The binder, an antibody Fv, covers a mostly helical surface on a cysteine-rich CPCC domain-containing protein from Hyphomonadaceae. Nonpolar side chains and scattered glutamates share this surface, with loops at its edges.

Target: MFKRSTCQCCRLPTLLSSDGFEPCTVCGWDDTRLEDGLTPETAREHLLQNGPANQTAETALSNPARMELIAYAMSVLNGHEKLDSALLESLLLADEMAQDF

Starting design: VH: EVQLVESGGGLVQPGGSLRLSCAASGFSFLAYAIHWVRQAPGKGLEWVASIVPSSGSTSYADSVKGRFTISADTSKNTAYLQMNSLRAEDTAVYYCARSRHLPFGGRWYFFKFDYWGQGTLVTVSS VL: DIQMTQSPSSLSASVGDRVTITCRASQSIDGWLAWYQQKPGKAPKLLIYSANILESGVPSRFSGSRSGTDFTLTISSLQPEDFATYYCQQSYELPLTFGQGTKVEIK

Modelled complex:
């Protein structure tokens, strides 16, 4: 059994590590962004308005599991769906598996 | 169980009006976009209008722009299509469908139109 | 507007045949394409979205593929219940547009 750490930007349990160096697979946040003067709050506002900054509509199609993950994550972040930890974990795992060649 | 149920179809004279309803249940209404798609007898599918209930964003086919208005009442989990100045060529079965939506670069993208209602018939005839 | 051109308009095939339906977009739509099955008097049923993703509960004999702006729906072994009309649909941009449909008849 393992537990994921919460991303400061999207506030979802997406991280395998708590050390701040792992980029969040949903929103791309890691704590090195703080040294650039970016706050989690500002990054989250951009995420809510424009989608993940590290994604485009074209690149999202390259991993259909990622589209499902991002759509669910965005709906939870906006308060339109409740967080279901088992569902989120399954979407995170499907996205991770699809990234292997 | 996810359901979409259309109602409000019927027979109307040219120039008349109808209001269609799409009652949603079994899913979070605000997490999805709602679309109206029509099918004239013996013909193919034609998109009519879309709404993102969480933002209020609406879009229309050119053939209905200015005559039809899509809206949503989030407290009732229901989308509506107000159809004014009806014409014979508006005769069709009207379906509502849901999709996921994603914001990229300030626009909406839709995918996975996984549930459709049973349709409601609108007949425009004198 | 993006036109979606399906071919053939109709076909007849025997149970067990491999059936292929094609859809061409008039411009790039990346992979924003869906396939639907529609039986008489029924609403469309989603088979495939994002060009090649099989919807949950849809039999594995259905598959989708893409080559540029050409998209293909394949039924690997046609079954009697596959008698229907099939539509492609792009969701790359508004207006959302559908192909004109392909009627599949079983001999």
């Amino acid at each position: 059994m393992f537990k994921r750490s919460t991303c400061q930007c999207c506030r979802l349990p997406t991280l395998l590590s708590s050390d701040g160096f792992e980029p969040c697979t949903v929103c791309g946040w890691d704590d090195t962004r703080l040294e650039d003067g970016l706050t989690p709050e500002t990054a989250r506002e951009h995420l809510l308005q424009n989608g993940p900054a590290n994604q485009t509509a074209e690149t999202a199609l390259s991993n259909p599991a990622r589209m499902e993950l991002i759509a669910y994550a965005m709906s939870v972040l906006n308060g339109h769906e409740k967080l279901d930890s088992a569902l989120l974990e399954s979407l995170l795992l499907a996205d991770e598996m699809a990234q292997d060649f | 169980e996810v359901q979409l149920v259309e109602s409000g179809g019927g027979l109307v004279q040219p120039g008349g009006s109808l209001r269609l309803s799409c009652a949603a249940s079994g899913f979070s209404f605000l997490a999805y976009a709602i679309h109206w798609v029509r099918q004239a007898p013996g013909k193919g599918l034609e998109w009519v209008a879309s709404i993102v209930p969480s933002s209020g964003s609406t879009s229309y086919a050119d053939s209905v722009k200015g005559r039809f208005t899509i809206s949503a009442d989030t407290s009732k989990n229901t989308a509506y299509l107000q159809m004014n100045s009806l014409r014979a060529e508006d005769t069709a079965v009207y379906y509502c469908a849901r999709s996921r939506h994603l914001p990229f670069g300030g626009r909406w993208y839709f995918f996975k139109f996984d549930y459709w209602g049973q349709g409601t018939l609108v007949t425009v005839s004198s | 507007d993006i036109q979606m051109t399906q071919s053939p308009s109709s076909l007849s095939a025997s149970v067990g045949d491999r059936v292929t339906i094609t859809c061409r977009a008039s411009q790039s739509i990346d992979g924003w394409l869906a396939w639907y099955q529609q039986k008489p008097g029924k609403a469309p049923k989603l088979l495939i979205y994002s060009a090649n993703i099989l919807e949950s509960g849809v039999p594995s004999r259905f598959s989708g593929s893409r080559s540029g702006t050409d998209f293909t729906l394949t039924i690997s072994s046609l079954q009697p219940e596959d008698f229907a009309t099939y539509y492609c649909q792009q969701s790359y941009e508004l207006p959302l547009t559908f192909g004109q449909g392909t009627k599949v008849e079983i001999k």

Residues are numbered sequentially along each chain, not by an antibody scheme. All structures here are predicted, and each mutation's effect is judged from the modelled interface, not from experiment.

At the start, heavy CDR-H3 lies across the target from N50 to M74, heavy CDR-H1 meets target H80 and E81, and the light chain sits by target E58, L61 and P64. Each mutant is built on and compared with the current lead, initially the starting design.

## Mutant 1

With heavy S54H + light S50D, predicted affinity falls sharply. Heavy S54 in CDR-H2 only grazes target H80, and light S50 in CDR-L2 grazes target L61 and M67. The mutant has no reliable pose. An aspartate beside nonpolar side chains may be costly, but the histidine could also be responsible.

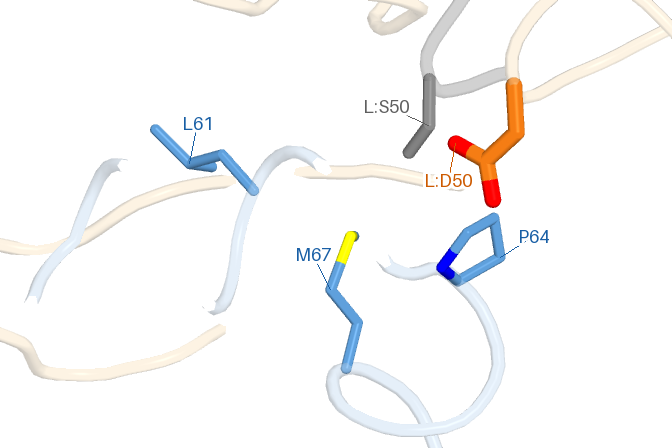
Light S50D near target L61, P64 and M67, with the old side chain gray, the new one orange and target residues blue. Dashes in these pictures mark polar contacts in a single prediction; some don't hold up in repeat predictions, and the text doesn't count them.

## Mutant 2

Heavy F104Y ranks about level with the current lead and is not kept. This CDR-H3 ring rests against target Q55, T56, A57 and A60. Tyrosine keeps all four and adds target P52, while heavy P103 loses target N50. The hydroxyl seems tolerated without offering a net gain.

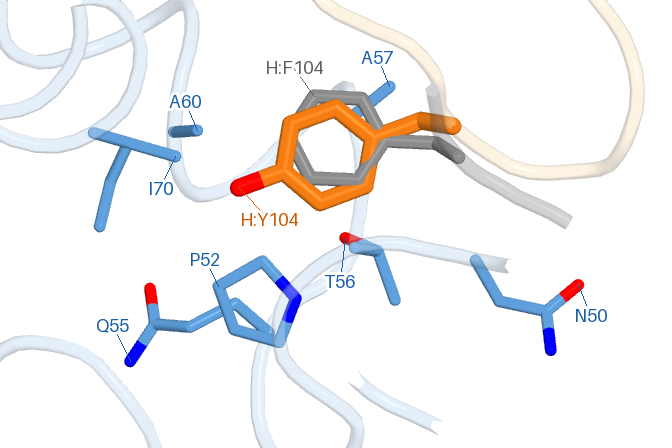
Heavy F104Y among target P52, Q55, T56, A57 and A60.

## Mutant 3

Heavy Y109G + heavy F111Y comes out far behind in the prediction. Both lie in CDR-H3. Glycine gives up the ring that covers target A57, and heavy Y111 keeps target M67 but loses A71. Heavy L102 also leaves target I70. Thinner nonpolar packing is a plausible cause, though the two mutations cannot be separated here.

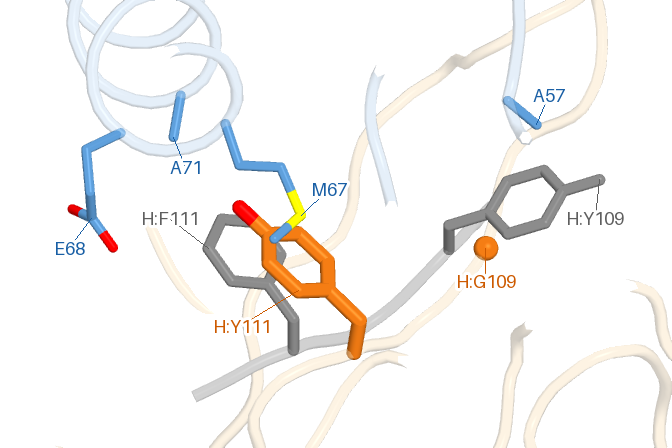
Heavy Y109G + heavy F111Y with target A57, M67, E68 and A71.

## Mutant 4

Heavy A31H + heavy G106H ranks far lower. Heavy A31 in CDR-H1 sits against target E81, and heavy G106 in CDR-H3 just brushes target N50. With rings replacing these tiny residues, the model finds no dependable pose, perhaps through crowding or an altered loop shape.

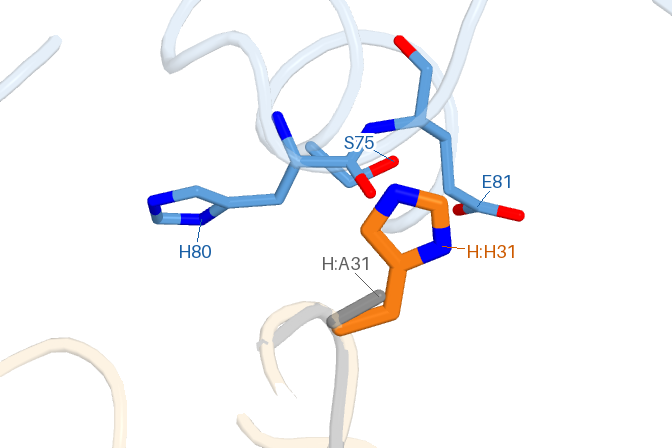
Heavy A31H, laid onto the earlier pose, near target S75, H80 and E81.

## Mutant 5

Predicted affinity falls with heavy F104Y + heavy Y109R. Arginine makes no lasting contact where the tyrosine meets target A57, and heavy Y104 retains only A57 of that position's partners. Backbone hydrogen bonds to target G51 and H80 also go. Since heavy F104Y alone is neutral, the arginine is the likelier cause.

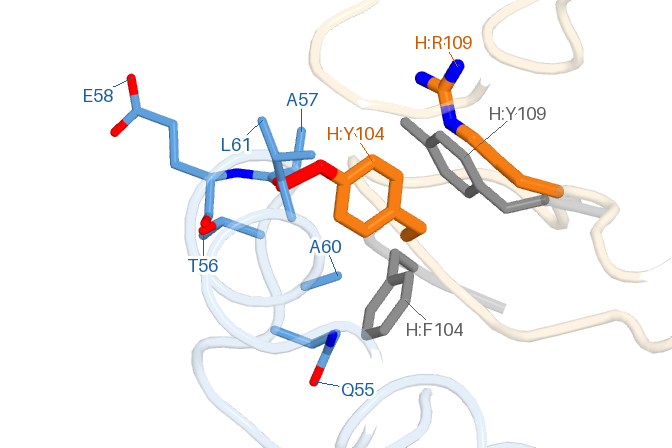
Heavy F104Y + heavy Y109R near target Q55, A57, A60 and L61, with the old binder laid onto the new pose.

## Mutant 6

Light D30R + light Y92F ranks higher and becomes the current lead. In CDR-L1, light D30 sits close to target E58, two negative charges together. Arginine turns that into a salt bridge and also lies against target L61. In CDR-L3, light F92 reaches L61 too, where tyrosine has no stable contact, and heavy Y109 joins them. Both changes make chemical sense, but they share the credit.

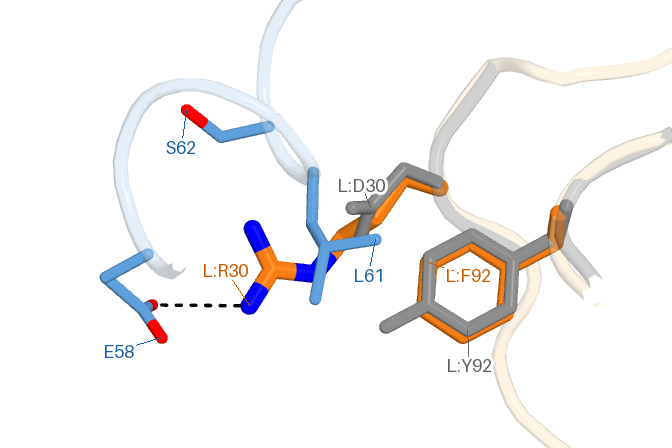
Light D30R + light Y92F beside target E58, L61 and S62, with the old binder laid onto the new pose.

## Mutant 7

Heavy L30K + heavy R100P brings a steep fall in predicted affinity. Heavy R100 in CDR-H3 forms a salt bridge with target E81 and now lies along target E68 and Y72. Proline loses all three and only grazes target A71. In CDR-H1, heavy K30 still touches target H80, but the backbone hydrogen bond is gone. Either loss could matter.

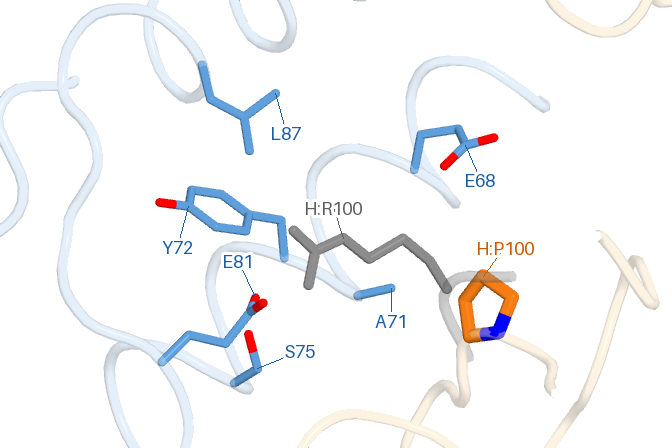
Heavy R100P near target E68, A71, Y72 and E81.

## Mutant 8

Heavy R100T + light R30L comes out behind in the prediction. The salt bridges to target E81 and E58 both disappear, and the shorter, neutral replacements hardly reach the target. Light F92 also loses target L61. This suggests that the acidic sites favor long, positive partners, without showing which bridge matters more.

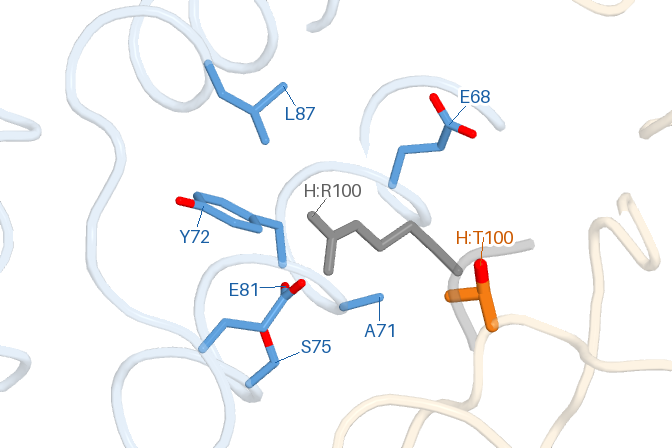
Heavy R100T near target E68, A71, Y72 and E81.

## Mutant 9

Light F92K ranks lower. The phenylalanine covers target L61, whereas lysine leaves it and merely brushes target E58, forming no salt bridge. A nonpolar ring on the leucine appears to be worth more here than another positive charge near the glutamate.

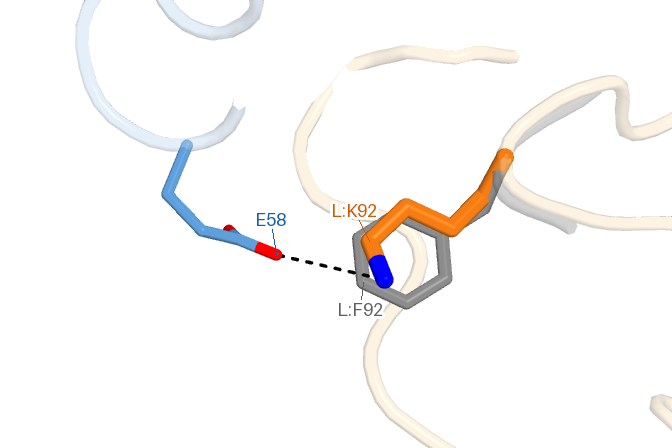
Light F92K near target E58, with the old binder laid onto the new pose.

## Mutant 10

For heavy A31E + light I53L, predicted affinity falls a long way. Heavy A31 touches target E81, and light I53 in CDR-L2 now touches target A94. No trustworthy pose emerges. Placing one glutamate against another seems more disruptive than exchanging similar nonpolar residues, but this is an inference.

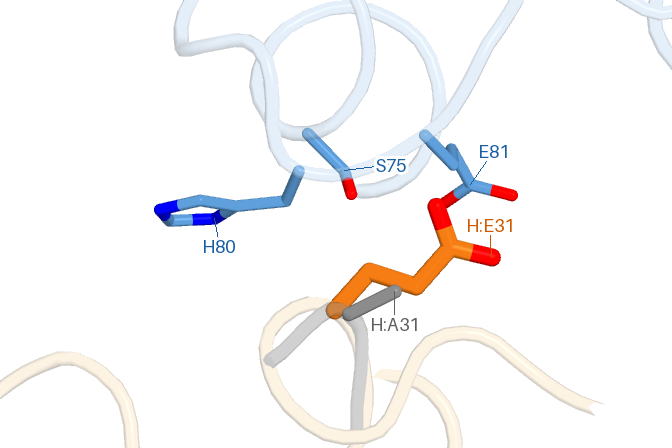
Heavy A31E, laid onto the earlier pose, near target S75, H80 and E81.

## Mutant 11

Heavy A31N ranks far lower. Replacing the methyl group against target E81 with a neutral amide is enough to leave the pose uncertain. Charge repulsion therefore cannot be the whole story at this position. Limited room would fit asparagine, histidine and glutamate alike.

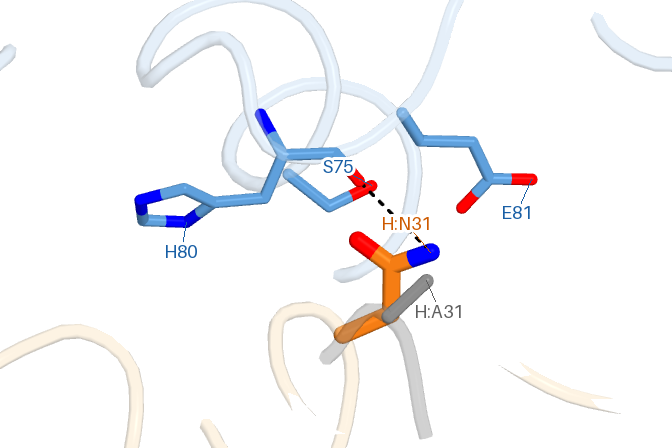
Heavy A31N near target S75, H80 and E81.

## Mutant 12

Predicted affinity rises with heavy P103Y, which is carried into the current lead. By now the proline has no consistent target contact, and neither does the tyrosine. Heavy K112 adds packing against target E68, while heavy L30 loses its hydrogen bond to target H80. The contacts do not explain the gain, though removing a proline may let CDR-H3 settle differently.

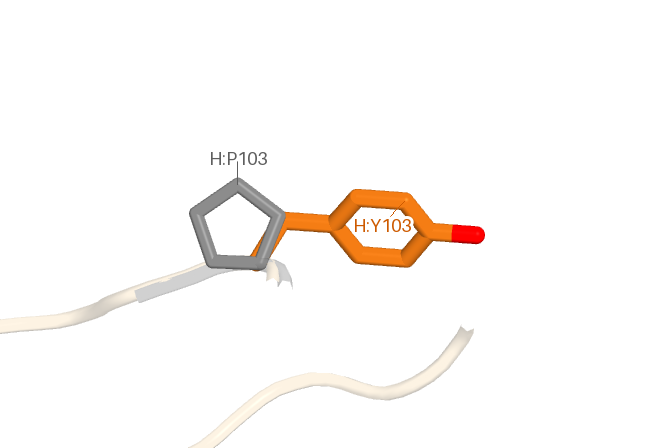
Heavy P103Y, with no target residue close enough to be drawn.

## Mutant 13

Heavy F104N + heavy F111G comes out behind in the prediction. In the current lead, heavy F104 nestles among target G51, P52, Q55, T56, A60 and M67, and heavy F111 covers target M67, E68 and A71. The replacements only skim these patches, and the salt bridge from heavy K112 to target E68 breaks. Lost aromatic surface probably contributes.

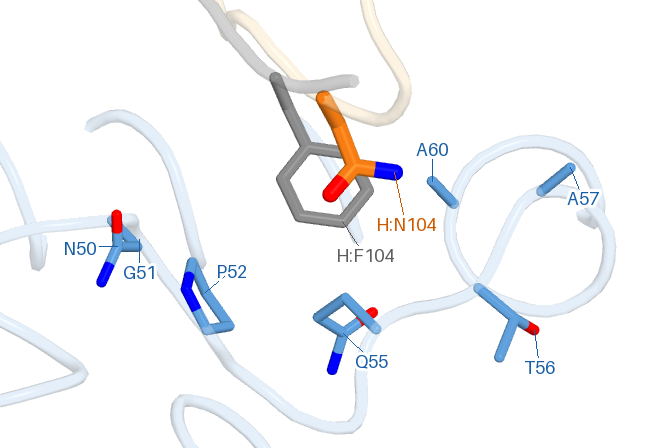
Heavy F104N near target G51, P52, Q55, T56 and A60.

## Mutant 14

Heavy Y109Q sends predicted affinity down steeply. The tyrosine now rests on target A60 and L61, while glutamine scarcely reaches L61. Heavy R100 also loses target E68 and Y72. As with glycine and arginine earlier, the replacement fails to pack, suggesting that this nonpolar spot needs a broad ring.

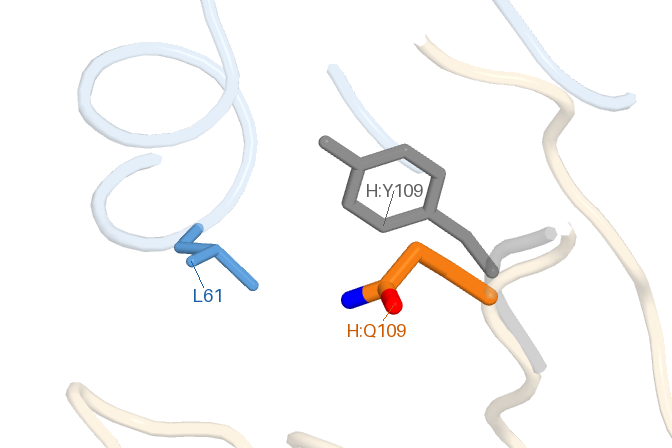
Heavy Y109Q near target L61, with the old binder laid onto the new pose.

## Mutant 15

Heavy F111Y, this time alone, ranks lower. Tyrosine keeps target E68 and A71 but loses M67, and heavy R100 again slips off target E68 and Y72. The hydroxyl tolerated at heavy position 104 seems to fit poorly against this helix, and may account for part of mutant 3's loss.

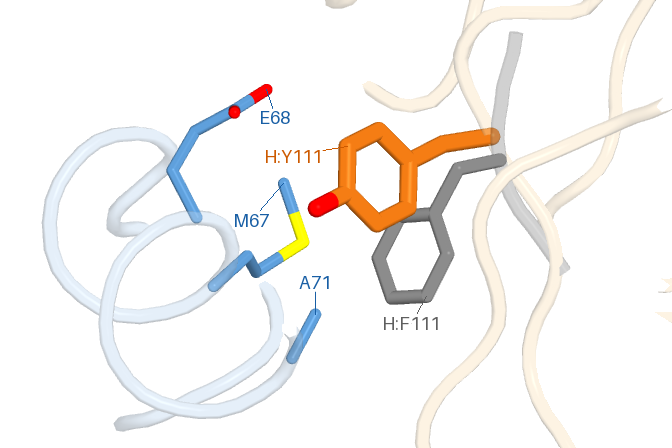
Heavy F111Y with target M67, E68 and A71, with the old binder laid onto the new pose.

## Mutant 16

Heavy L30I + heavy R100Y finishes well behind in the prediction. Isoleucine preserves the contact with target H80, but tyrosine only brushes target E68 and cannot replace the salt bridge to E81. The pose shifts, and heavy F104 loses target Q55, T56 and A60. The missing arginine is the likelier cause, although it is never changed alone.

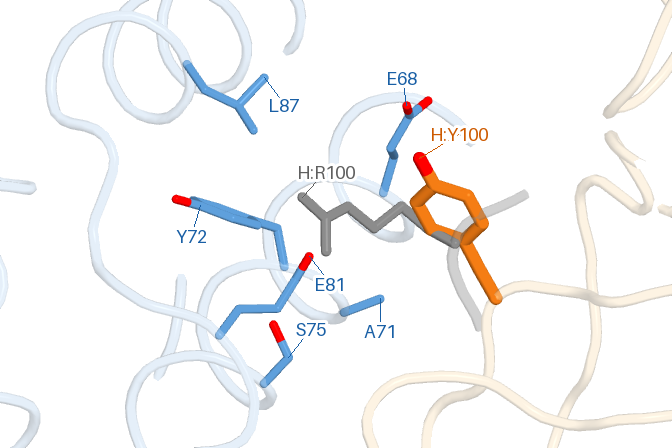
Heavy R100Y near target E68, A71, Y72 and E81.

## Mutant 17

With heavy A31L + light W32M, predicted affinity falls heavily. Light W32 in CDR-L1 spans target L61, P64 and M67 and hydrogen-bonds to the L61 backbone, while methionine keeps only M67. Heavy L31 touches both target H80 and E81, but heavy S28 loses its hydrogen bond to H80. Both the lost indole and crowding in CDR-H1 could contribute.

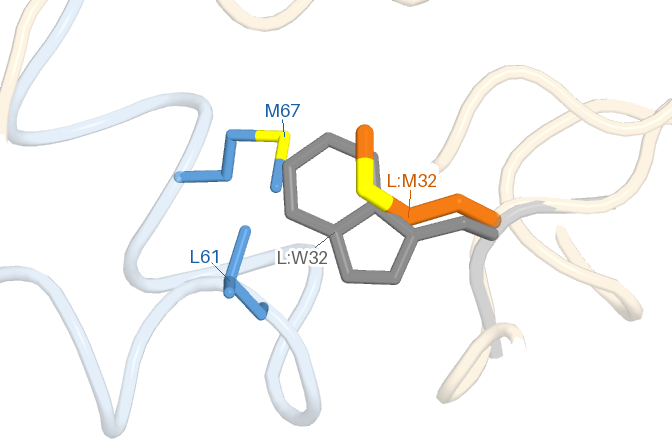
Light W32M near target L61 and M67, with the old binder laid onto the new pose.

## What this target wants from a binder

The best design is mutant 12, carrying light D30R + light Y92F + heavy P103Y. It ranks far higher than the start, and its interface is predicted with confidence.

Final design: VH: EVQLVESGGGLVQPGGSLRLSCAASGFSFLAYAIHWVRQAPGKGLEWVASIVPSSGSTSYADSVKGRFTISADTSKNTAYLQMNSLRAEDTAVYYCARSRHLYFGGRWYFFKFDYWGQGTLVTVSS VL: DIQMTQSPSSLSASVGDRVTITCRASQSIRGWLAWYQQKPGKAPKLLIYSANILESGVPSRFSGSRSGTDFTLTISSLQPEDFATYYCQQSFELPLTFGQGTKVEIK

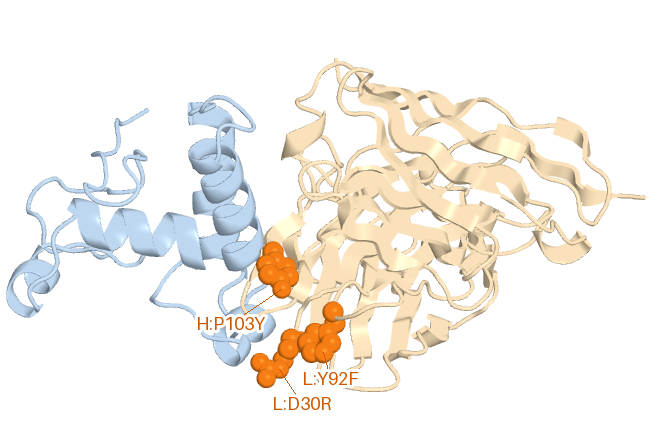
The whole final complex, with the target pale blue, the binder pale orange and the side chains that differ from the start as orange spheres.

The predictions favor aromatic rings over the target's nonpolar middle. Heavy Y109 and light F92 cover target L61, where polar replacements rank lower. Heavy F111 suits target M67 and A71 better than tyrosine does, while heavy position 104, near target Q55, accepts either ring. Light W32 supplies both packing and a hydrogen bond, though it is never changed alone.

They also favor positive partners for the glutamates: light R30 for target E58, heavy R100 for target E81 and heavy K112 for target E68. The evidence for these comes from contacts and paired mutations. Tyrosine is preferred to proline at heavy position 103, for reasons the contacts leave open.

The changes to avoid, by these predictions, are enlarging heavy A31, trading the central rings for small or polar side chains, and putting negative charge beside the target's glutamates.